The target was alkyl hydroperoxide reductase C from Pseudomonas aeruginosa.

Target sequence: MSLINTQVQPFKVNAFHNGKFIEVTEESLKGKWSVLIFMPAAFTFNCPTEIEDAANNYGEFQKAGAEVYIVTTDTHFSHKVWHETSPAVGKAQFPLIGDPTHQLTNAFGVHIPEEGLALRGTFVINPEGVIKTVEIHSNEIARDVGETVRKLKAAQYTAAHPGEVCPAKWKEGEKTLAPSLDLVGKI

Starting nanobody sequence: EVQLLESGGGEVQPGGSLRLSCAASGFTISDNIMSWYRQAPGKQREWVSTIFTQGITYYAESVKGRFTISRDNAKNTLYLQMSSLRAEDTAVYYCATWLPEDDDINPLEPAYWGQGTLVTVKP

Predicted structure:
Amino acid sequence: MSLINTQVQPFKVNAFHNGKFIEVTEESLKGKWSVLIFMPAAFTFNCPTEIEDAANNYGEFQKAGAEVYIVTTDTHFSHKVWHETSPAVGKAQFPLIGDPTHQLTNAFGVHIPEEGLALRGTFVINPEGVIKTVEIHSNEIARDVGETVRKLKAAQYTAAHPGEVCPAKWKEGEKTLAPSLDLVGKI
Amino acid sequence: EVQLLESGGGEVQPGGSLRLSCAASGFTISDNIMSWYRQAPGKQREWVSTIFTQGITYYAESVKGRFTISRDNAKNTLYLQMSSLRAEDTAVYYCATWLPEDDDINPLEPAYWGQGTLVTVKP
């Protein structure tokens, strides 16, 4: 069953951020947009490339009023050392959540029980804690975080403009459609 | 210097209404994401409402349908119109802003806060 348009369930986890350990809950996600990016594990090959892509796009998330959270099933202690030793991960200015109990990974439907790892899931969540987009990749297929920025902005735009839709490849500033029977078969 | 000053709190009977104001200086409220938070005695601060730069508003479930966030760009002032007030709405209400210059110390909270204004709904 899809998580789209469902409320994020209560959770309490620890994260590494800016040299400190912090606690993140579902209440932490309210009041602004949130992007949760699940990854299989710290100290692997593809995860640092995705974190670097997220770091390179972080300014766009901040401008849009969104916070970014990385989630793996490692502890937040592992994330501290990962951040300190990996040049790519060292660029991350956003929280690195540890989910060793799998409470987030299970709640978001991205847990691999046989491995104790997460699939590559990306969730855009609005300021009320409602999930608006979901993307899940098998572990060998890394993501394009720039596409996540595009989807965030589309979710924000359609929230502001009920009755309008963002067409394929829509980027902020481009035209939208207002669906009507008169458009059927003409576009 | 960024400053946020709340006013309009006071005592009210259950079912009553109040309008809170937040005068902002040092920045333009229409260019920034603005929020209301509240803290009841002995409880953690909780999110109440947010207005985004395009005017889109979001509300905590506990206040949806009863509270309305708005702003007056000419006065650089944020408002919270509260109606159908209940005893559980008793709290100190804070105005807050998510300015573009992030504070990396705690990414889970707005960057700047007012001093708060007390709302007491009599039992």
């Amino acid at each position: 069953m899809s998580l789209i348009n469902t409320q994020v369930q209560p959770f309490k986890v620890n994260a590494f951020h800016n040299g400190k350990f912090i606690e993140v809950t579902e209440e932490s996600l309210k009041g602004k947009w949130s992007v949760l990016i699940f990854m299989p594990a710290a100290f692997t090959f593809n995860c640092p490339t995705e974190i670097e892509d997220a770091a390179n796009n972080y300014g766009e998330f901040q401008k849009a009023g969104a916070e970014v959270y990385i989630v793996t099933t490692d502890t937040h202690f592992s994330h501290k050392v990962w951040h300190e030793t990996s040049p790519a991960v060292g660029k991350a200015q956003f929280p690195l959540i540890g989910d060793p109990t799998h409470q987030l990974t299970n709640a978001f439907g991205v847990h691999i029980p046989e491995e104790g790892l997460a699939l590559r899931g990306t969730f855009v969540i609005n300021p009320e804690g409602v999930i608006k987009t979901v993307e899940i990749h098998s572990n060998e297929i890394a993501r394009d975080v720039g596409e996540t920025v595009r989807k965030l902005k589309a979710a924000q735009y359609t929230a502001a403009h009920p009755g309008e839709v963002c067409p394929a490849k829509w980027k902020e500033g481009e035209k939208t459609l207002a669906p009507s029977l008169d458009l059927v078969g003409k576009i | 210097e960024v400053q946020l000053l709340e006013s309009g709190g006071g005592e009210v009977q259950p079912g009553g209404s109040l309008r809170l104001s937040c005068a902002a200086s040092g920045f333009t409220i229409s260019d920034n994401i603005m929020s209301w938070y509240r803290q009841a005695p002995g409880k953690q601060r909780e999110w109440v409402s947010t207005i985004f730069t395009q005017g889109i508003t979001y509300y905590a479930e506990s206040v949806k349908g009863r509270f309305t966030i708005s702003r007056d760009n000419a006065k650089n002032t944020l408002y919270l119109q509260m109606s159908s007030l209940r005893a559980e709405d008793t709290a100190v209400y804070y105005c807050a802003t998510w300015l573009p210059e992030d504070d990396d110390i705690n990414p889970l909270e707005p960057a700047y806060w007012g001093q708060g204004t007390l709302v007491t709904v009599k039992p």

All structures and effects described here were computed, not measured, with each effect resting on a model's assessment of the predicted interface.

The first mutant combined N to L at position 106 with P to T at position 107, in the binder's CDR3, and was predicted to bind worse. L106 only grazed target N18. T107 hydrogen-bonded to target K32 and E67 but gave up the proline's packing against H17, I22 and P95. Binder E46 also came near the like-charged target E27. Neither substitution could be blamed alone, and both were dropped.

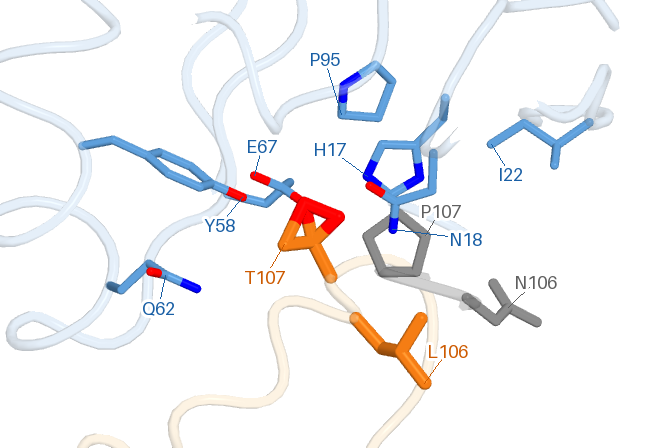
N to L at 106 and P to T at 107, with old side chains gray, new ones orange, and target residues, including H17, N18 and E67, blue. Each close-up shows one of several predicted models, with close polar atoms joined by dashes; a bond that most other predictions lack is treated as absent in the text.

Changing I to K at position 105 raised predicted affinity, and this became the working design. Both side chains merely brushed target H17, so the contacts did not explain the gain.

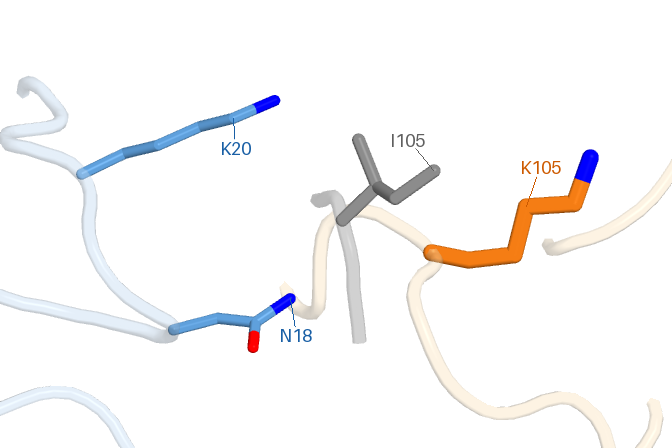
I to K at 105, with target N18 and K20.

On that background, P to T at position 107 alone left predicted affinity about the same. Packing against target H17, E67 and P95 gave way to a hydrogen bond with E67, while binder D103 and K105 found hydrogen bonds to target Q93 and N18. The polar gains may have balanced the lost packing. Proline stayed.

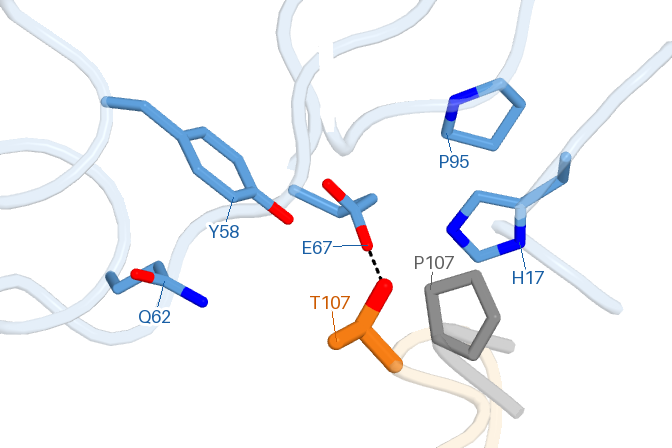
P to T at 107, with target H17, E67 and P95.

Pairing Y to V at position 59 with K to Y at position 105 was expected to reduce affinity. In CDR2, V59 lost the backbone hydrogen bond to target E128, while in CDR3, Y105 gained a bond to target E67. The exchange may have been unequal, though the two effects could not be separated. Neither was kept.

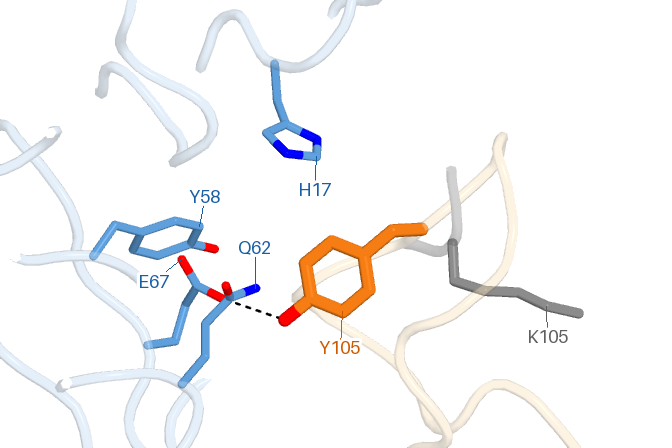
K to Y at 105, with target H17, Q62 and E67.

T to I at position 53, in CDR2, was predicted to be tolerated, with essentially no change. Neither residue made a lasting contact with the target, which probably left the extra hydrophobic surface nothing to bury against. The working design retained threonine.

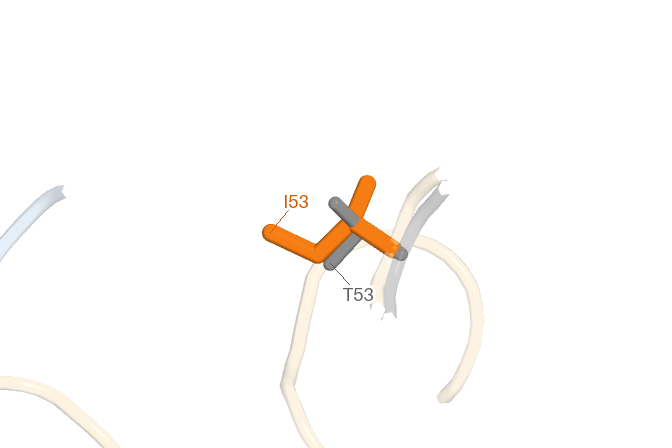
T to I at 53, with no target residue near enough to draw.

Next door, F to Y at position 52 was predicted to stabilize the complex. The ring still lay against target W33 and P127, but the tyrosine also touched G65 and hydrogen-bonded to the backbone of W33 and G65. Its hydroxyl apparently satisfied main-chain polar groups at no cost to the aromatic packing. Y52 was carried forward.

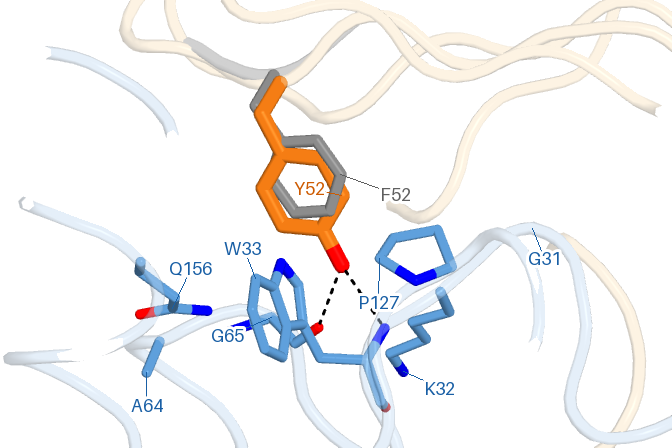
F to Y at 52, with target W33, G65 and P127.

N to L at position 106, now on its own, was expected to enhance affinity and was adopted. The asparagine had scarcely reached target I22, whereas the leucine settled against G65 and A66, small residues that leave room for a bulky nonpolar neighbour. The loop seemed to shift: binder K105 met target Q62, and binder P107 left H17 and P95. Since the same leucine had been part of the unfavorable first mutant, its benefit probably depended on context, here P107, K105 or Y52.

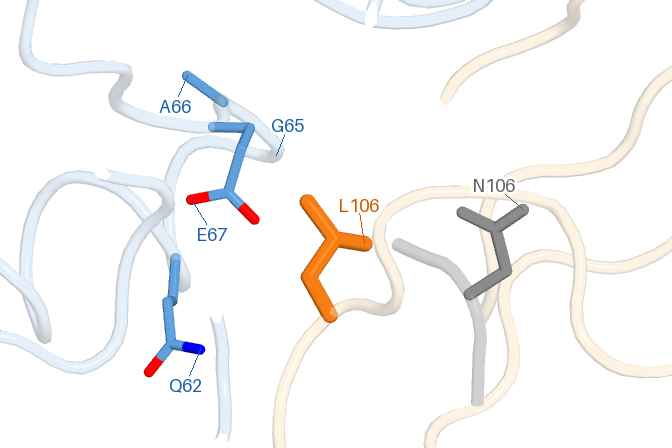
N to L at 106, with the old binder overlaid on the new pose beside target Q62, G65 and A66.

Predicted affinity fell with L to N at position 108, so the leucine remained. It had rested against target H17, E67 and P95. The asparagine kept the backbone bond to target K32 but lay against I22 and Y69 instead, hydrogen-bonding to the latter. A small amide was presumably a poor replacement for nonpolar packing on the histidine and proline rings.

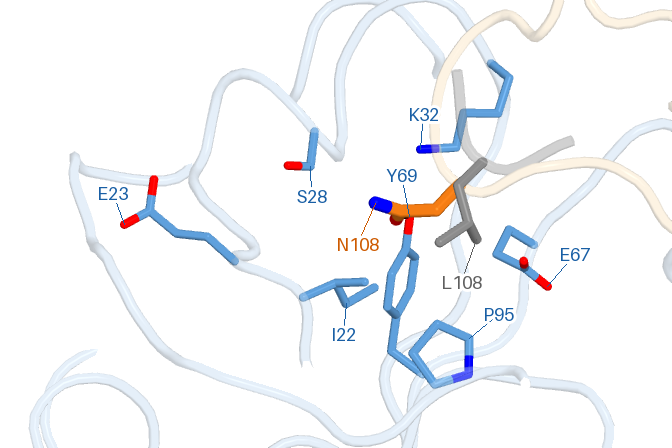
L to N at 108, with target I22, E67, Y69 and P95.

The reversion of Y to F at position 52 was predicted to be severely damaging and was discarded. Phenylalanine still met target W33 and P127, but the bonds to the target backbone vanished, along with packing on K32 and G65. Binder Y58 also lost its hold on W33, suggesting that the hydroxyl at 52 helped organize the neighbouring interface.

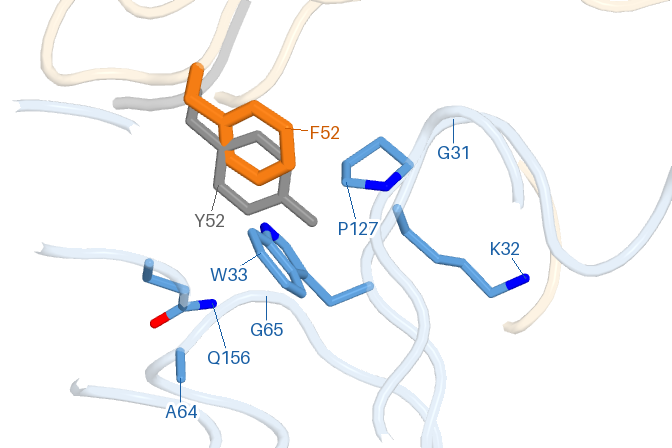
Y to F at 52, with target K32, W33, G65 and P127.

A mutant carrying I to Y at position 56 and K to Q at position 105 was predicted to bind worse. In CDR2, Y56 extended the contact with target A160 to Q156 and H161. Q105 left target Q62 and hydrogen-bonded to the target's own Y58 and the backbone of Q93. Binder W47 lost a backbone bond to target E27, but with so much gained, the contacts offered no clear explanation. The pair was set aside.

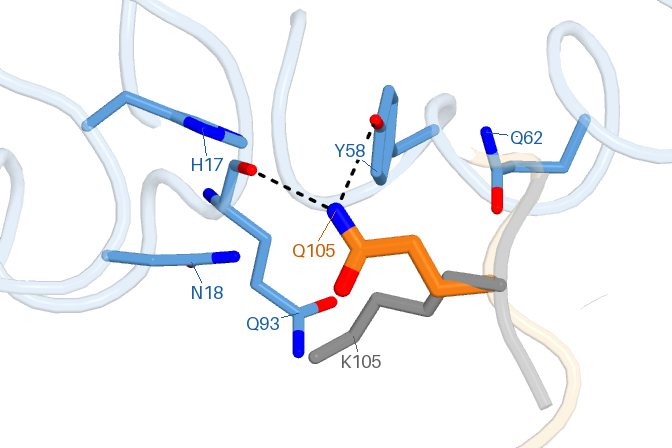
K to Q at 105, with target Y58, Q62 and Q93.

Together, Y to F at position 58 and W to N at position 98 were predicted to destabilize the complex, and neither was retained. Binder F58 preserved the ring packing but could not hydrogen-bond to target W33. In CDR3, N98 lost the tryptophan's contact with target G31 and K32. Either the missing hydroxyl or the missing indole could have been responsible.

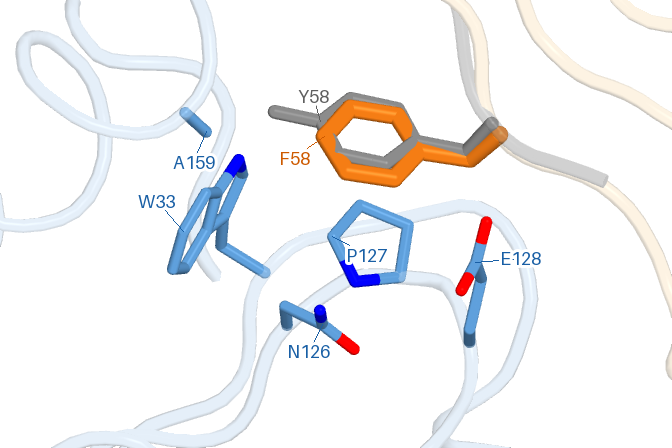
Y to F at 58, with target W33, N126, P127 and E128.

With Y to M at position 58 and Y to N at position 59, predicted affinity fell sharply. Binder Y58 had engaged target W33, P127 and E128, and the backbone of Y59 had bonded to E128. The mutant could not be placed reliably on the target, so its contacts were unknown, although removing adjacent aromatic rings may have unsettled this stretch of CDR2. Both tyrosines stayed.

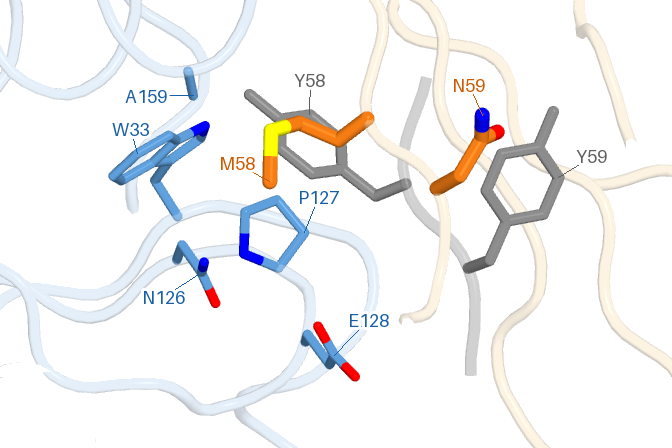
Y to M at 58 and Y to N at 59, with target W33, P127 and E128.

Q to D at position 54 with I to T at position 56 was predicted to be slightly advantageous, and both entered the working design. D54 just reached target A160, where glutamine had made no steady contact, and T56 touched A159 as well as A160. Compact side chains may suit these helical alanines, but neither substitution was tested alone.

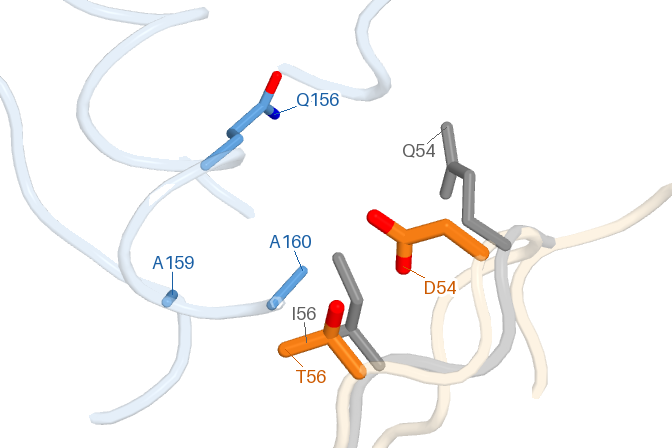
Q to D at 54 and I to T at 56, with target Q156, A159 and A160.

L to I at position 106 was expected to reduce affinity and was not kept. Isoleucine left target G65 and A66 for Q62, where it packed and made a backbone hydrogen bond. The isomers are similarly hydrophobic, so shape was the likely cause: branching next to the backbone may have prevented the fit that leucine achieved.

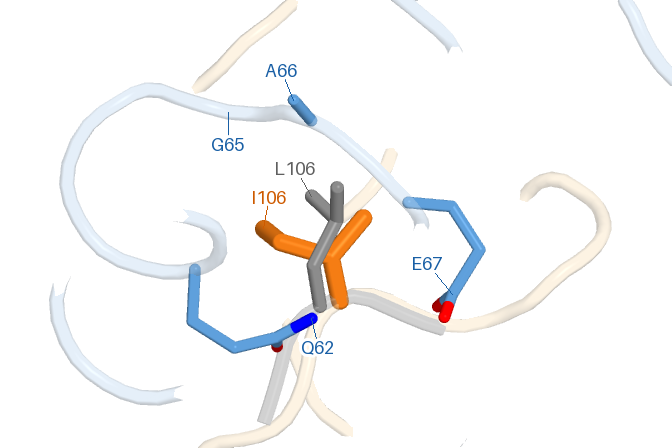
L to I at 106, with target Q62, G65 and A66.

The best design overall carried F to Y at position 52, Q to D at 54, I to T at 56, I to K at 105 and N to L at 106. It was predicted to bind far better than the starting nanobody, with a confidently modelled interface.

Final sequence: EVQLLESGGGEVQPGGSLRLSCAASGFTISDNIMSWYRQAPGKQREWVSTIYTDGTTYYAESVKGRFTISRDNAKNTLYLQMSSLRAEDTAVYYCATWLPEDDDKLPLEPAYWGQGTLVTVKP

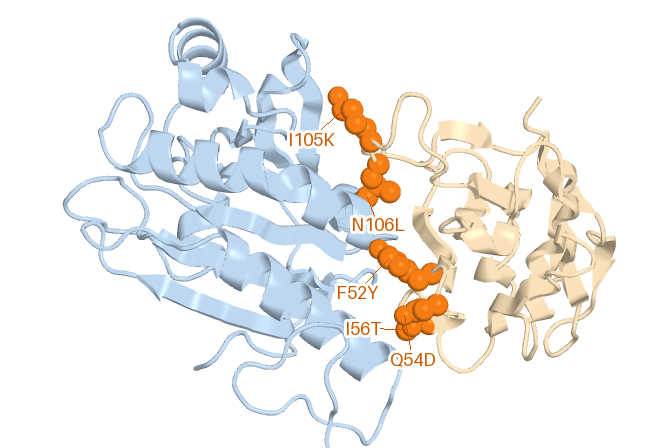
The final complex, with the target pale blue, the binder pale orange and substituted side chains as orange spheres.

Taken together, the predictions favored binder aromatics around target G31, K32, W33 and P127. The clearest preference was for tyrosine at 52, whose hydroxyl reached the backbone of target W33 and G65. Binder Y58, Y59 and W98 looked worth preserving, though they were changed only in double mutants. Binder W47, T50 and K64, the last forming a salt bridge with target E128, also supported the interface but were never varied.

Elsewhere in the binder, the predictions favored leucine at 106 against target G65 and A66, leucine at 108 against H17, E67 and P95, and lysine at 105. More tentatively, they favored small polar residues at 54 and 56, facing target A159 and A160. They argued against removing the hydroxyl at 52, stripping the rings from both 58 and 59, placing isoleucine at 106, or trading the leucine packing at 108 for an amide's hydrogen bond.